# Minibinder design against a Sushi domain-containing protein

The target was a Sushi domain-containing protein from Entelegynae, possibly represented here by a single domain.

Target sequence: MRKRNVNTGIVCSSNIGSWNRCPWIRNKLKNGRVKIRSRGRIAKFLCEPGYELAGKRFATCVRGQWNNPIPVCVSRGCHRPPHVDNGRVTMMYRGAVLMYDCLPGYTLEGGASIYCDGRRWSAEPPTCTGYENYQQPNDLFNPTKNVF

Starting binder: MLSEEDKKFLKKELKKASKKYKSKKFKKFVKKVLKNAKNEYLKSILVDFLDEPDGDSSEDNFDILDYIQEEIKESEQ

Modelled complex:
């Protein structure tokens, strides 16, 4: 059998060169699968039944790096996450993805988005932290409420 | 980039992907797309797609055609 490299693309002699090999991603899509096509240059992302793909359906290997982030497979069913004081939330994928942005004057701490895997959110929501001169803002009058 | 007739042709070829794509007519179409493509990686994908034997795995070929259609759609935004 001709030595077709099915591993990470490392070969003893290669006319393609190492700059075309991308990091292994076949096991990087939870609740989904990754198909590798076109001699390792195309990754197609598919979700298992009951999940929806959030992100790009494809990535192309460009100079040893995938040109798109790995998407996620999302599903509804998570409990509503806590309110984010001084923040805004945009719902995507029928509520399975939440994108956060802070009000003017506040800095986002944490991840700007979280997604539902059908049972649990991928992370805690971010916080929006204000920066003031000397006087520190307090949330004494902003109890935890649902804003969804 | 692509005319509406070219888009209709590509859609029709996606439907045929199980056995009959890579006909002479389809290969001419791919060469036409290749001539006008600005994306170097799309060009290399198209060249490899033309080199694959006709009648190989329909799933692999469908996935490559699906990718080509996606790249064309995104380049036209």
């Amino acid at each position: 059998m001709r030595k077709r490299n099915v591993n990470t693309g490392i070969v003893c002699s290669s006319n393609i060169g190492s700059w075309n090999r991308c990091p292994w991603i076949r096991n990087k899509l939870k609740n989904g699968r990754v198909k590798i096509r076109s001699r390792g240059r195309i990754a197609k992302f598919l979700c298992e039944p009951g999940y929806e793909l959030a992100g790009k359906r494809f990535a192309t290997c460009v100079r040893g790096q995938w040109n798109n982030p790995i998407p996620v497979c999302v599903s509804r069913g998570c409990h509503r996450p806590p309110h984010v004081d001084n923040g805004r939330v945009t719902m995507m994928y029928r509520g399975a993805v939440l994108m956060y942005d802070c009000l003017p004057g506040y800095t986002l701490e944490g991840g700007a988005s979280i997604y539902c895997d059908g049972r649990r959110w991928s992370a805690e929501p971010p916080t929006c932290t204000g920066y003031e001169n000397y006087q520190q803002p307090n949330d004494l009058f902003n109890p935890t409420k649902n804003v969804f | 980039m692509l005319s509406e007739e070219d888009k209709k042709f590509l859609k029709k070829e996606l439907k045929k992907a199980s056995k009959k794509y890579k006909s002479k007519k389809f290969k001419k179409f791919v060469k036409k797309v290749l001539k006008n493509a600005k994306n170097e990686y799309l060009k290399s994908i198209l060249v490899d797609f033309l080199d694959e034997p006709d009648g190989d795995s329909s799933e692999d070929n469908f996935d490559i055609l699906d990718y080509i259609q996606e790249e064309i759609k995104e380049s036209e935004q």

All structures and binding effects below were predicted by computation, and none was tested experimentally.

Step 1. The starting binder, the first template, received Y67R and E74P in helix 4. Y67 had packed against target I42 and F58 and hydrogen-bonded to T60, while E74 had formed a salt bridge with target K56. The variant underperformed in silico and was dropped. It could not be placed reliably on the target. Losing the aromatic ring, adding positive charge near a basic surface and putting proline in a helix could each have contributed.

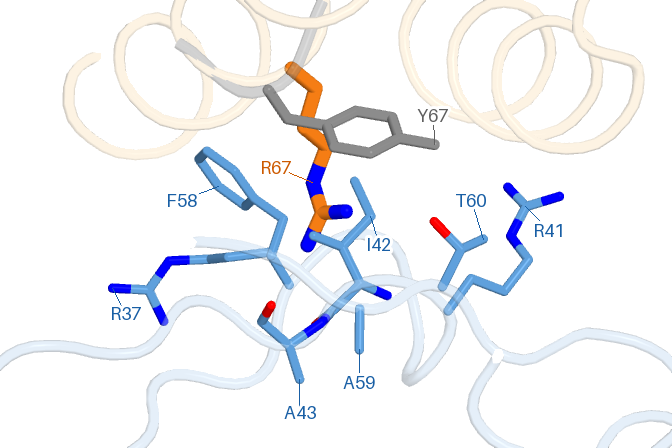
Y67R overlaid on the earlier pose near target R37, R41, I42, A43, F58, A59 and T60, with the old side chain gray, the new one orange and target residues blue. These views use one predicted model apiece and draw its polar contacts as dashes; the text goes by what most predictions agree on, which may be fewer bonds.

Step 2. S44H in helix 3 was paired with E71Q in helix 4. S44 had hydrogen-bonded to target R41 through both backbone and side chain, and E71 had only grazed target T60. Predicted binding improved, and this variant became the template. H44 lay against R41, while Q71 made no lasting target contact. Because the mutations came together, neither could be credited alone.

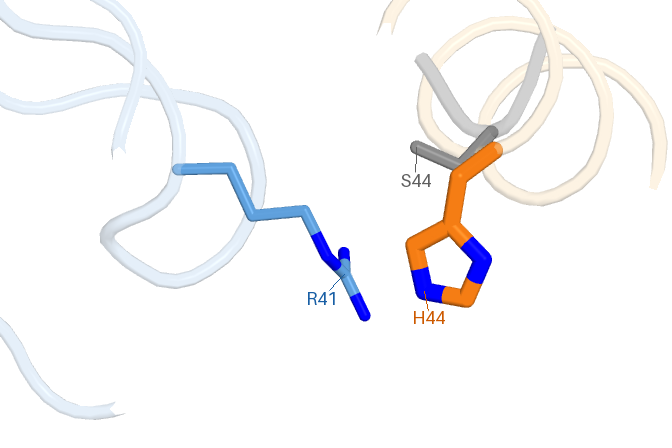
S44H beside target R41.

Step 3. Y67I replaced the tyrosine that contacted target I42, F58 and T60. Predicted binding fell sharply, so the tyrosine stayed. No dependable binding pose emerged. Hydrophobicity alone appeared insufficient here, perhaps because isoleucine lacks the reach, flat ring and hydroxyl of tyrosine.

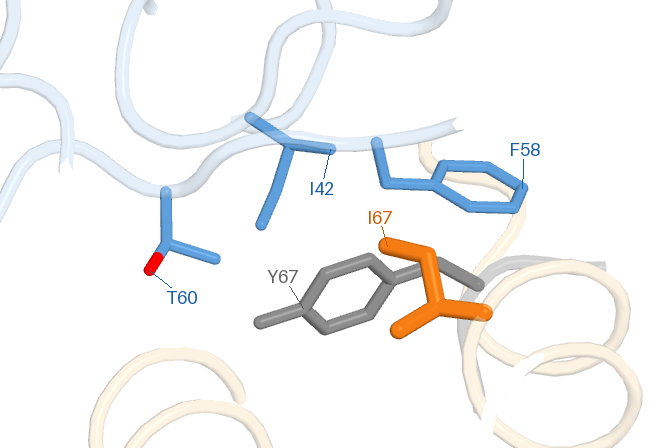
Y67I with target I42, F58 and T60.

Step 4. I64L altered a helix 4 residue in marginal contact with target R37 and S38. The variant outperformed the template in silico and replaced it. L64 had no persistent target contact, but the binder shifted: its D48 gained packing against target S38 and R39, and its D63 lost packing against target K44. The benefit may have come from this repositioning, or from leucine's greater preference for helices.

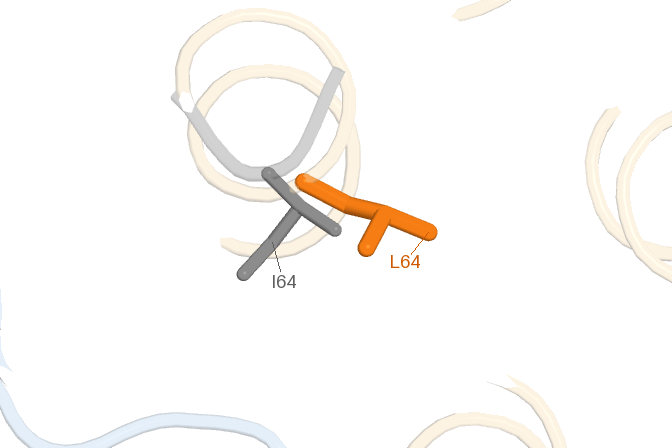
I64L, with the previous binder overlaid on the new pose.

Step 5. F49A removed a helix 3 ring that had just brushed target S38. The mutation was expected to hurt considerably and was not kept. A49 still brushed S38, but the pose moved, and packing was lost between binder H44 and target R41 and between binder D48 and target S38. The phenylalanine may have braced helix 3 so that its neighbors could meet the target.

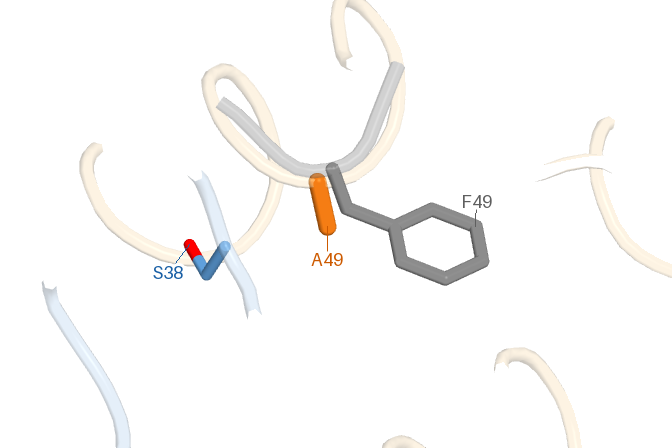
F49A next to target S38.

Step 6. H44S restored the original serine where histidine had been resting against target V11 and R41. This reversal was expected to help and was carried forward. The pose shifted, and S44 hydrogen-bonded to R41, suggesting that a small polar group suited that arginine better than a ring. It also hinted that E71Q had supplied the gain in step 2, although the intervening I64L left this uncertain.

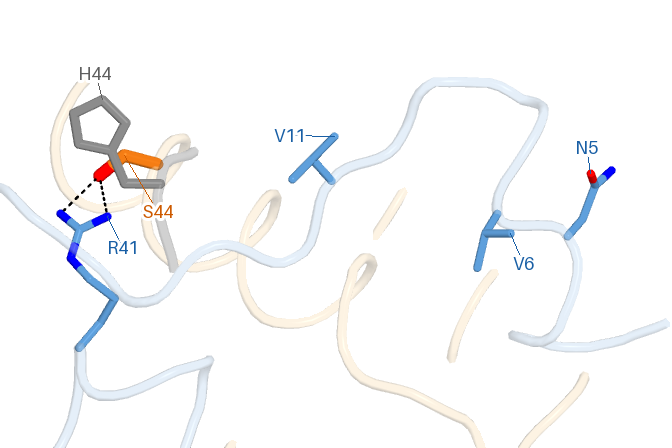
H44S with target N5, V6, V11 and R41.

Step 7. E13Q neutralized a helix 1 glutamate that had no stable contact with the target. The variant badly underperformed in silico and was discarded. Q13 also stayed off the interface. Elsewhere, binder D48 lost packing against target R39 and R41, and binder E59 lost its salt bridge to target K35, while binder E52 gained one to target R39. Weaker attraction to the basic target might have contributed, but the contacts did not explain how the effect spread from this position.

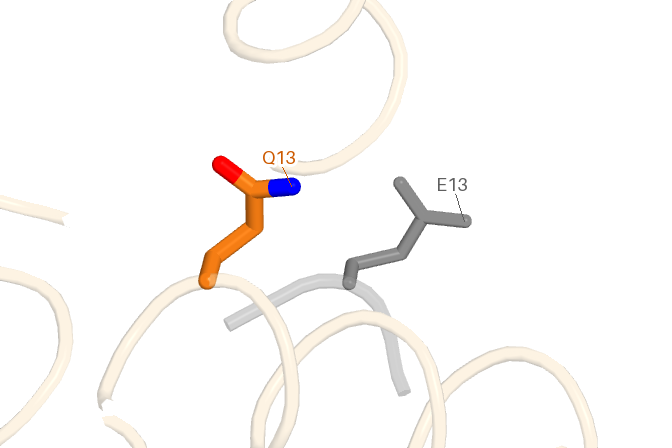
E13Q, with the previous binder superimposed on the new pose.

Step 8. E59Q removed the charge from a helix 4 residue that had packed against target K35 and formed salt bridges with K35 and R37. Predicted binding was essentially unchanged, and the template kept E59. Q59 only skimmed those residues. The bridges seemed dispensable, possibly because nearby binder acids such as D63 could serve the same basic patch.

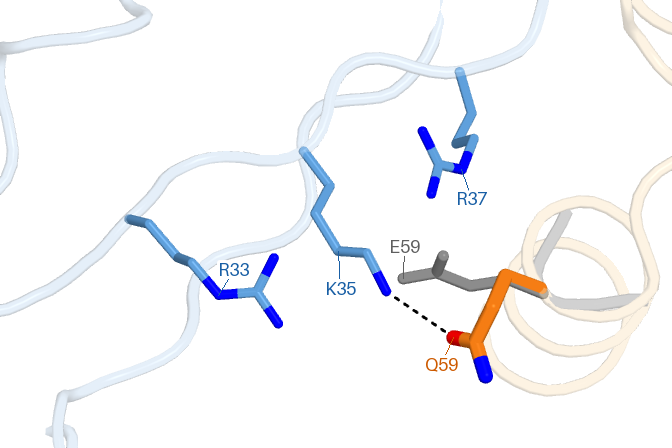
E59Q near target R33, K35 and R37.

Step 9. K8E reversed a charge in helix 1, at a position without regular target contact. The variant performed on a par with the template in silico and was not adopted. E8 did not engage the target either, although binder D48 gained a salt bridge to target R39. Extra negative charge away from the interface was apparently not enough to help.

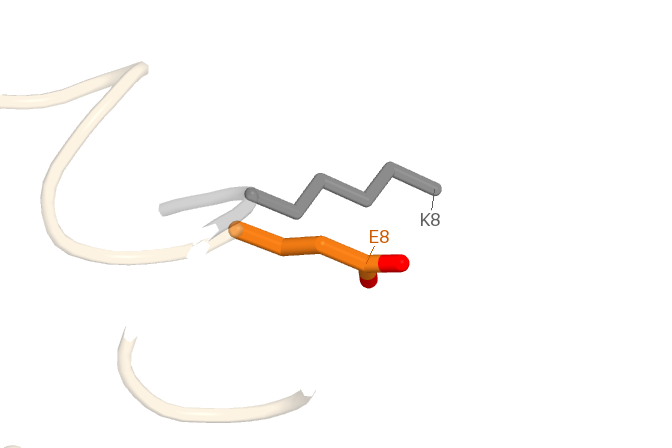
K8E on the binder.

Step 10. F62T exchanged a helix 4 phenylalanine, lightly touching target K44, for threonine. Predicted binding was greatly reduced, and F62 was retained. T62 had no consistent target contact. Binder Y41, I45 and F49 gained contacts with target C61, S38 and R37, respectively. In helix 4, however, E59 and D66 lost their respective salt bridges to target R37 and K44, and D63 stopped packing against R37. The large ring probably helped hold this helix in position.

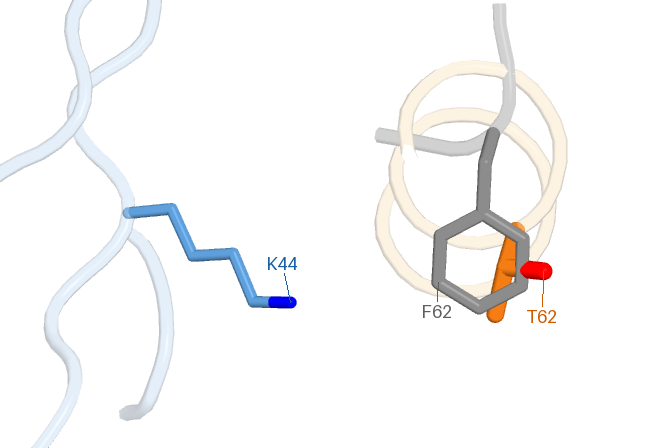
F62T beside target K44.

Step 11. E74K put a lysine in place of the glutamate paired with target K56. This was expected to hurt binding severely, so the template stood. The salt bridge disappeared and K74 merely grazed target N67, while binder Y41 gained packing against target T60. Turning an attraction to K56 into a repulsion was the likely cause.

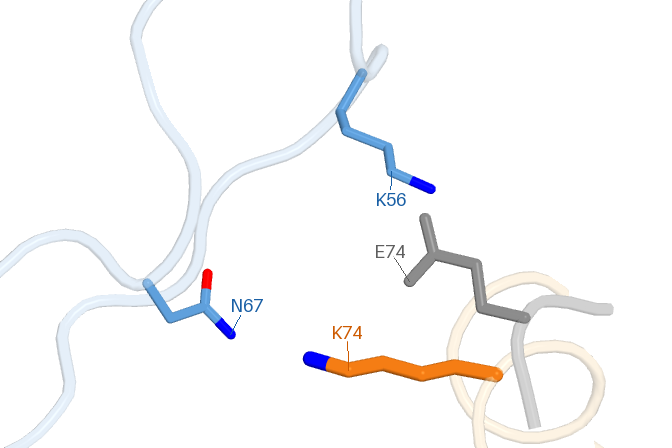
E74K with target K56 and N67.

Step 12. Y67E introduced an acid where tyrosine had covered target I42 and F58 and bonded to T60. In silico, the variant underperformed by a wide margin and was set aside. Its placement on the target was uncertain, as with arginine and isoleucine here. Although the surrounding surface was basic, this hydrophobic spot seemed to need the ring more than a complementary charge.

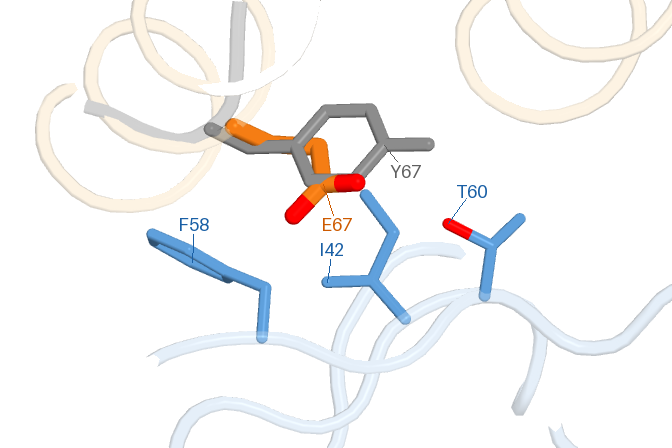
Y67E overlaid on the earlier pose, with target I42, F58 and T60.

Step 13. I45S shortened a helix 3 side chain that had nestled against target R41 and I42. A large drop in predicted binding ruled it out. S45 still touched I42 and made a backbone hydrogen bond to target S38. Binder V47 gained packing against R41, but binder S44 lost its hydrogen bond to that arginine. Serine probably could not supply the nonpolar bulk that had seated this part of the helix.

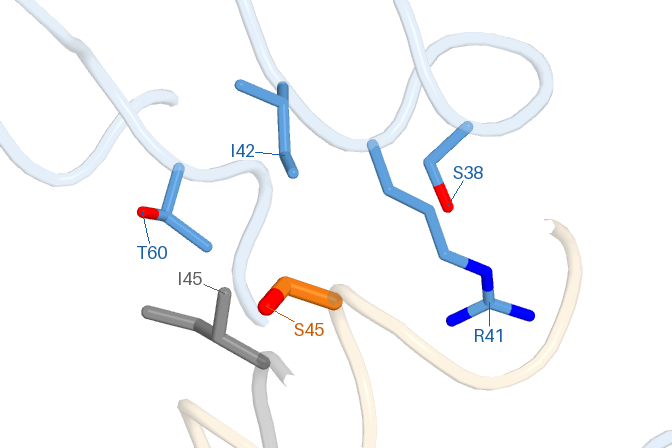
I45S among target S38, R41, I42 and T60.

Step 14. L64F and K73L were made together in helix 4. L64 had made glancing contact with target S38 and I42, whereas K73 had no steady partner on the target. The pair was expected to hurt substantially, and neither was kept. F64 packed against I42, and L73 remained off the interface. Binder S44 lost its hydrogen bond to target R41, and binder I45 and D48 lost packing against target R41 and R39, respectively. The bulkier ring may have displaced helix 3, though an effect of K73L could not be excluded.

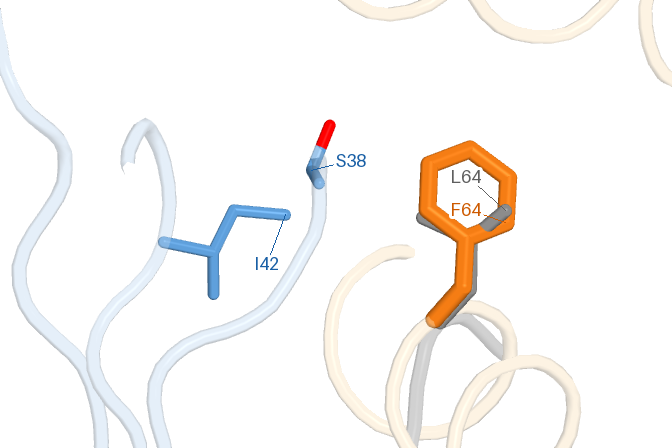
L64F near target S38 and I42.

Step 15. E52H changed a binder loop residue that had hydrogen-bonded to the backbone of target S38 and leaned against R39. Predicted binding stayed about level, and E52 remained in the template. H52 preserved the packing against R39 without the hydrogen bond, suggesting that neither that bond nor the negative charge was essential.

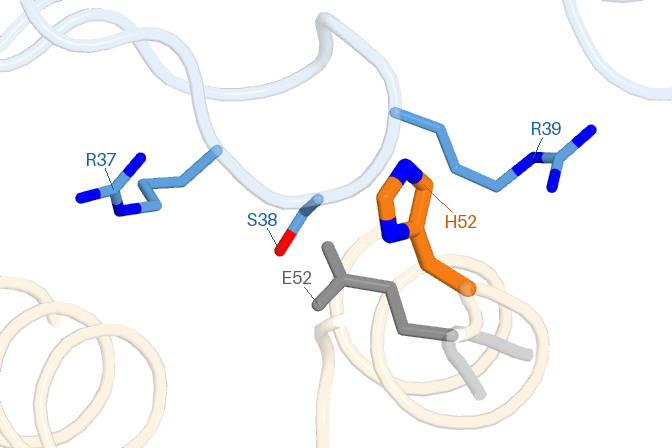
E52H with target R37, S38 and R39.

Step 16. D60N substituted an amide for the helix 4 acid that had packed against target R37 and formed a salt bridge with it. The variant outperformed the template in silico and was adopted. N60 kept the packing and hydrogen-bonded to R37. Since binder E59 and D63 also paired with that arginine, a neutral residue may have eased repulsion among the crowded acids while preserving a polar contact.

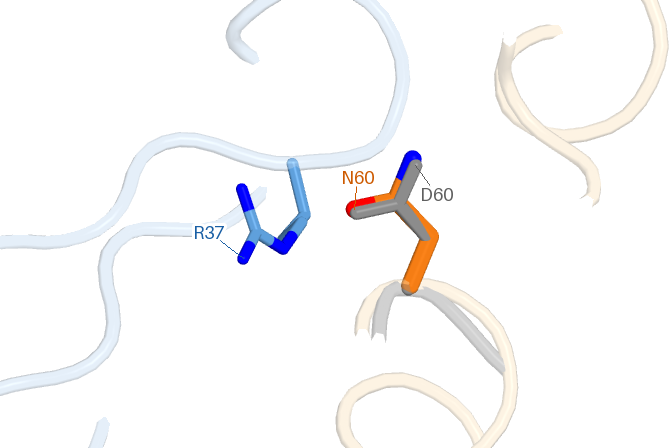
D60N beside target R37.

The best design came from step 16 and carried D60N, I64L and E71Q. Its predicted binding was greatly improved over the starting binder, and its interface was modeled with confidence.

Final binder: MLSEEDKKFLKKELKKASKKYKSKKFKKFVKKVLKNAKNEYLKSILVDFLDEPDGDSSENNFDLLDYIQEQIKESEQ

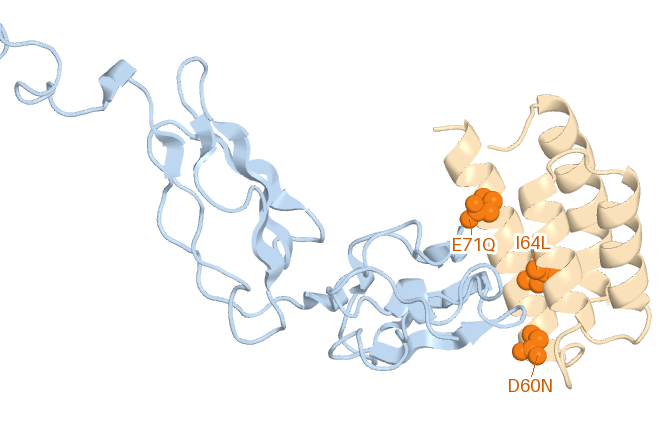
The final complex, with the target pale blue, the binder pale orange and side chains that differ from the start as orange spheres.

Overall, the predictions favored a hydrophobic center bordered by acidic and polar groups. At the center, binder Y67 supplied a ring for target I42 and F58 and a hydrogen bond to T60, while binder I45 supplied nonpolar bulk against target R41 and I42. At the border, the models preferred an acid at binder position 74 for target K56, a small hydrogen-bonding serine at 44 for target R41, and a neutral amide at 60 for target R37. Binder D48, D63, D66 and E70 formed further salt bridges across target K35, R37, R41, K44 and R57, and binder Y41 rested on target T60 and V62, but these binder positions were never varied.

The predictions also favored leucine at binder position 64 and keeping F49, F62 and E13, despite their scant or absent target contact. They tolerated glutamine at 59 and histidine at 52. They argued against replacing Y67 with an aliphatic or charged residue, shrinking I45 or either of those phenylalanines, and placing a positive charge opposite target K56.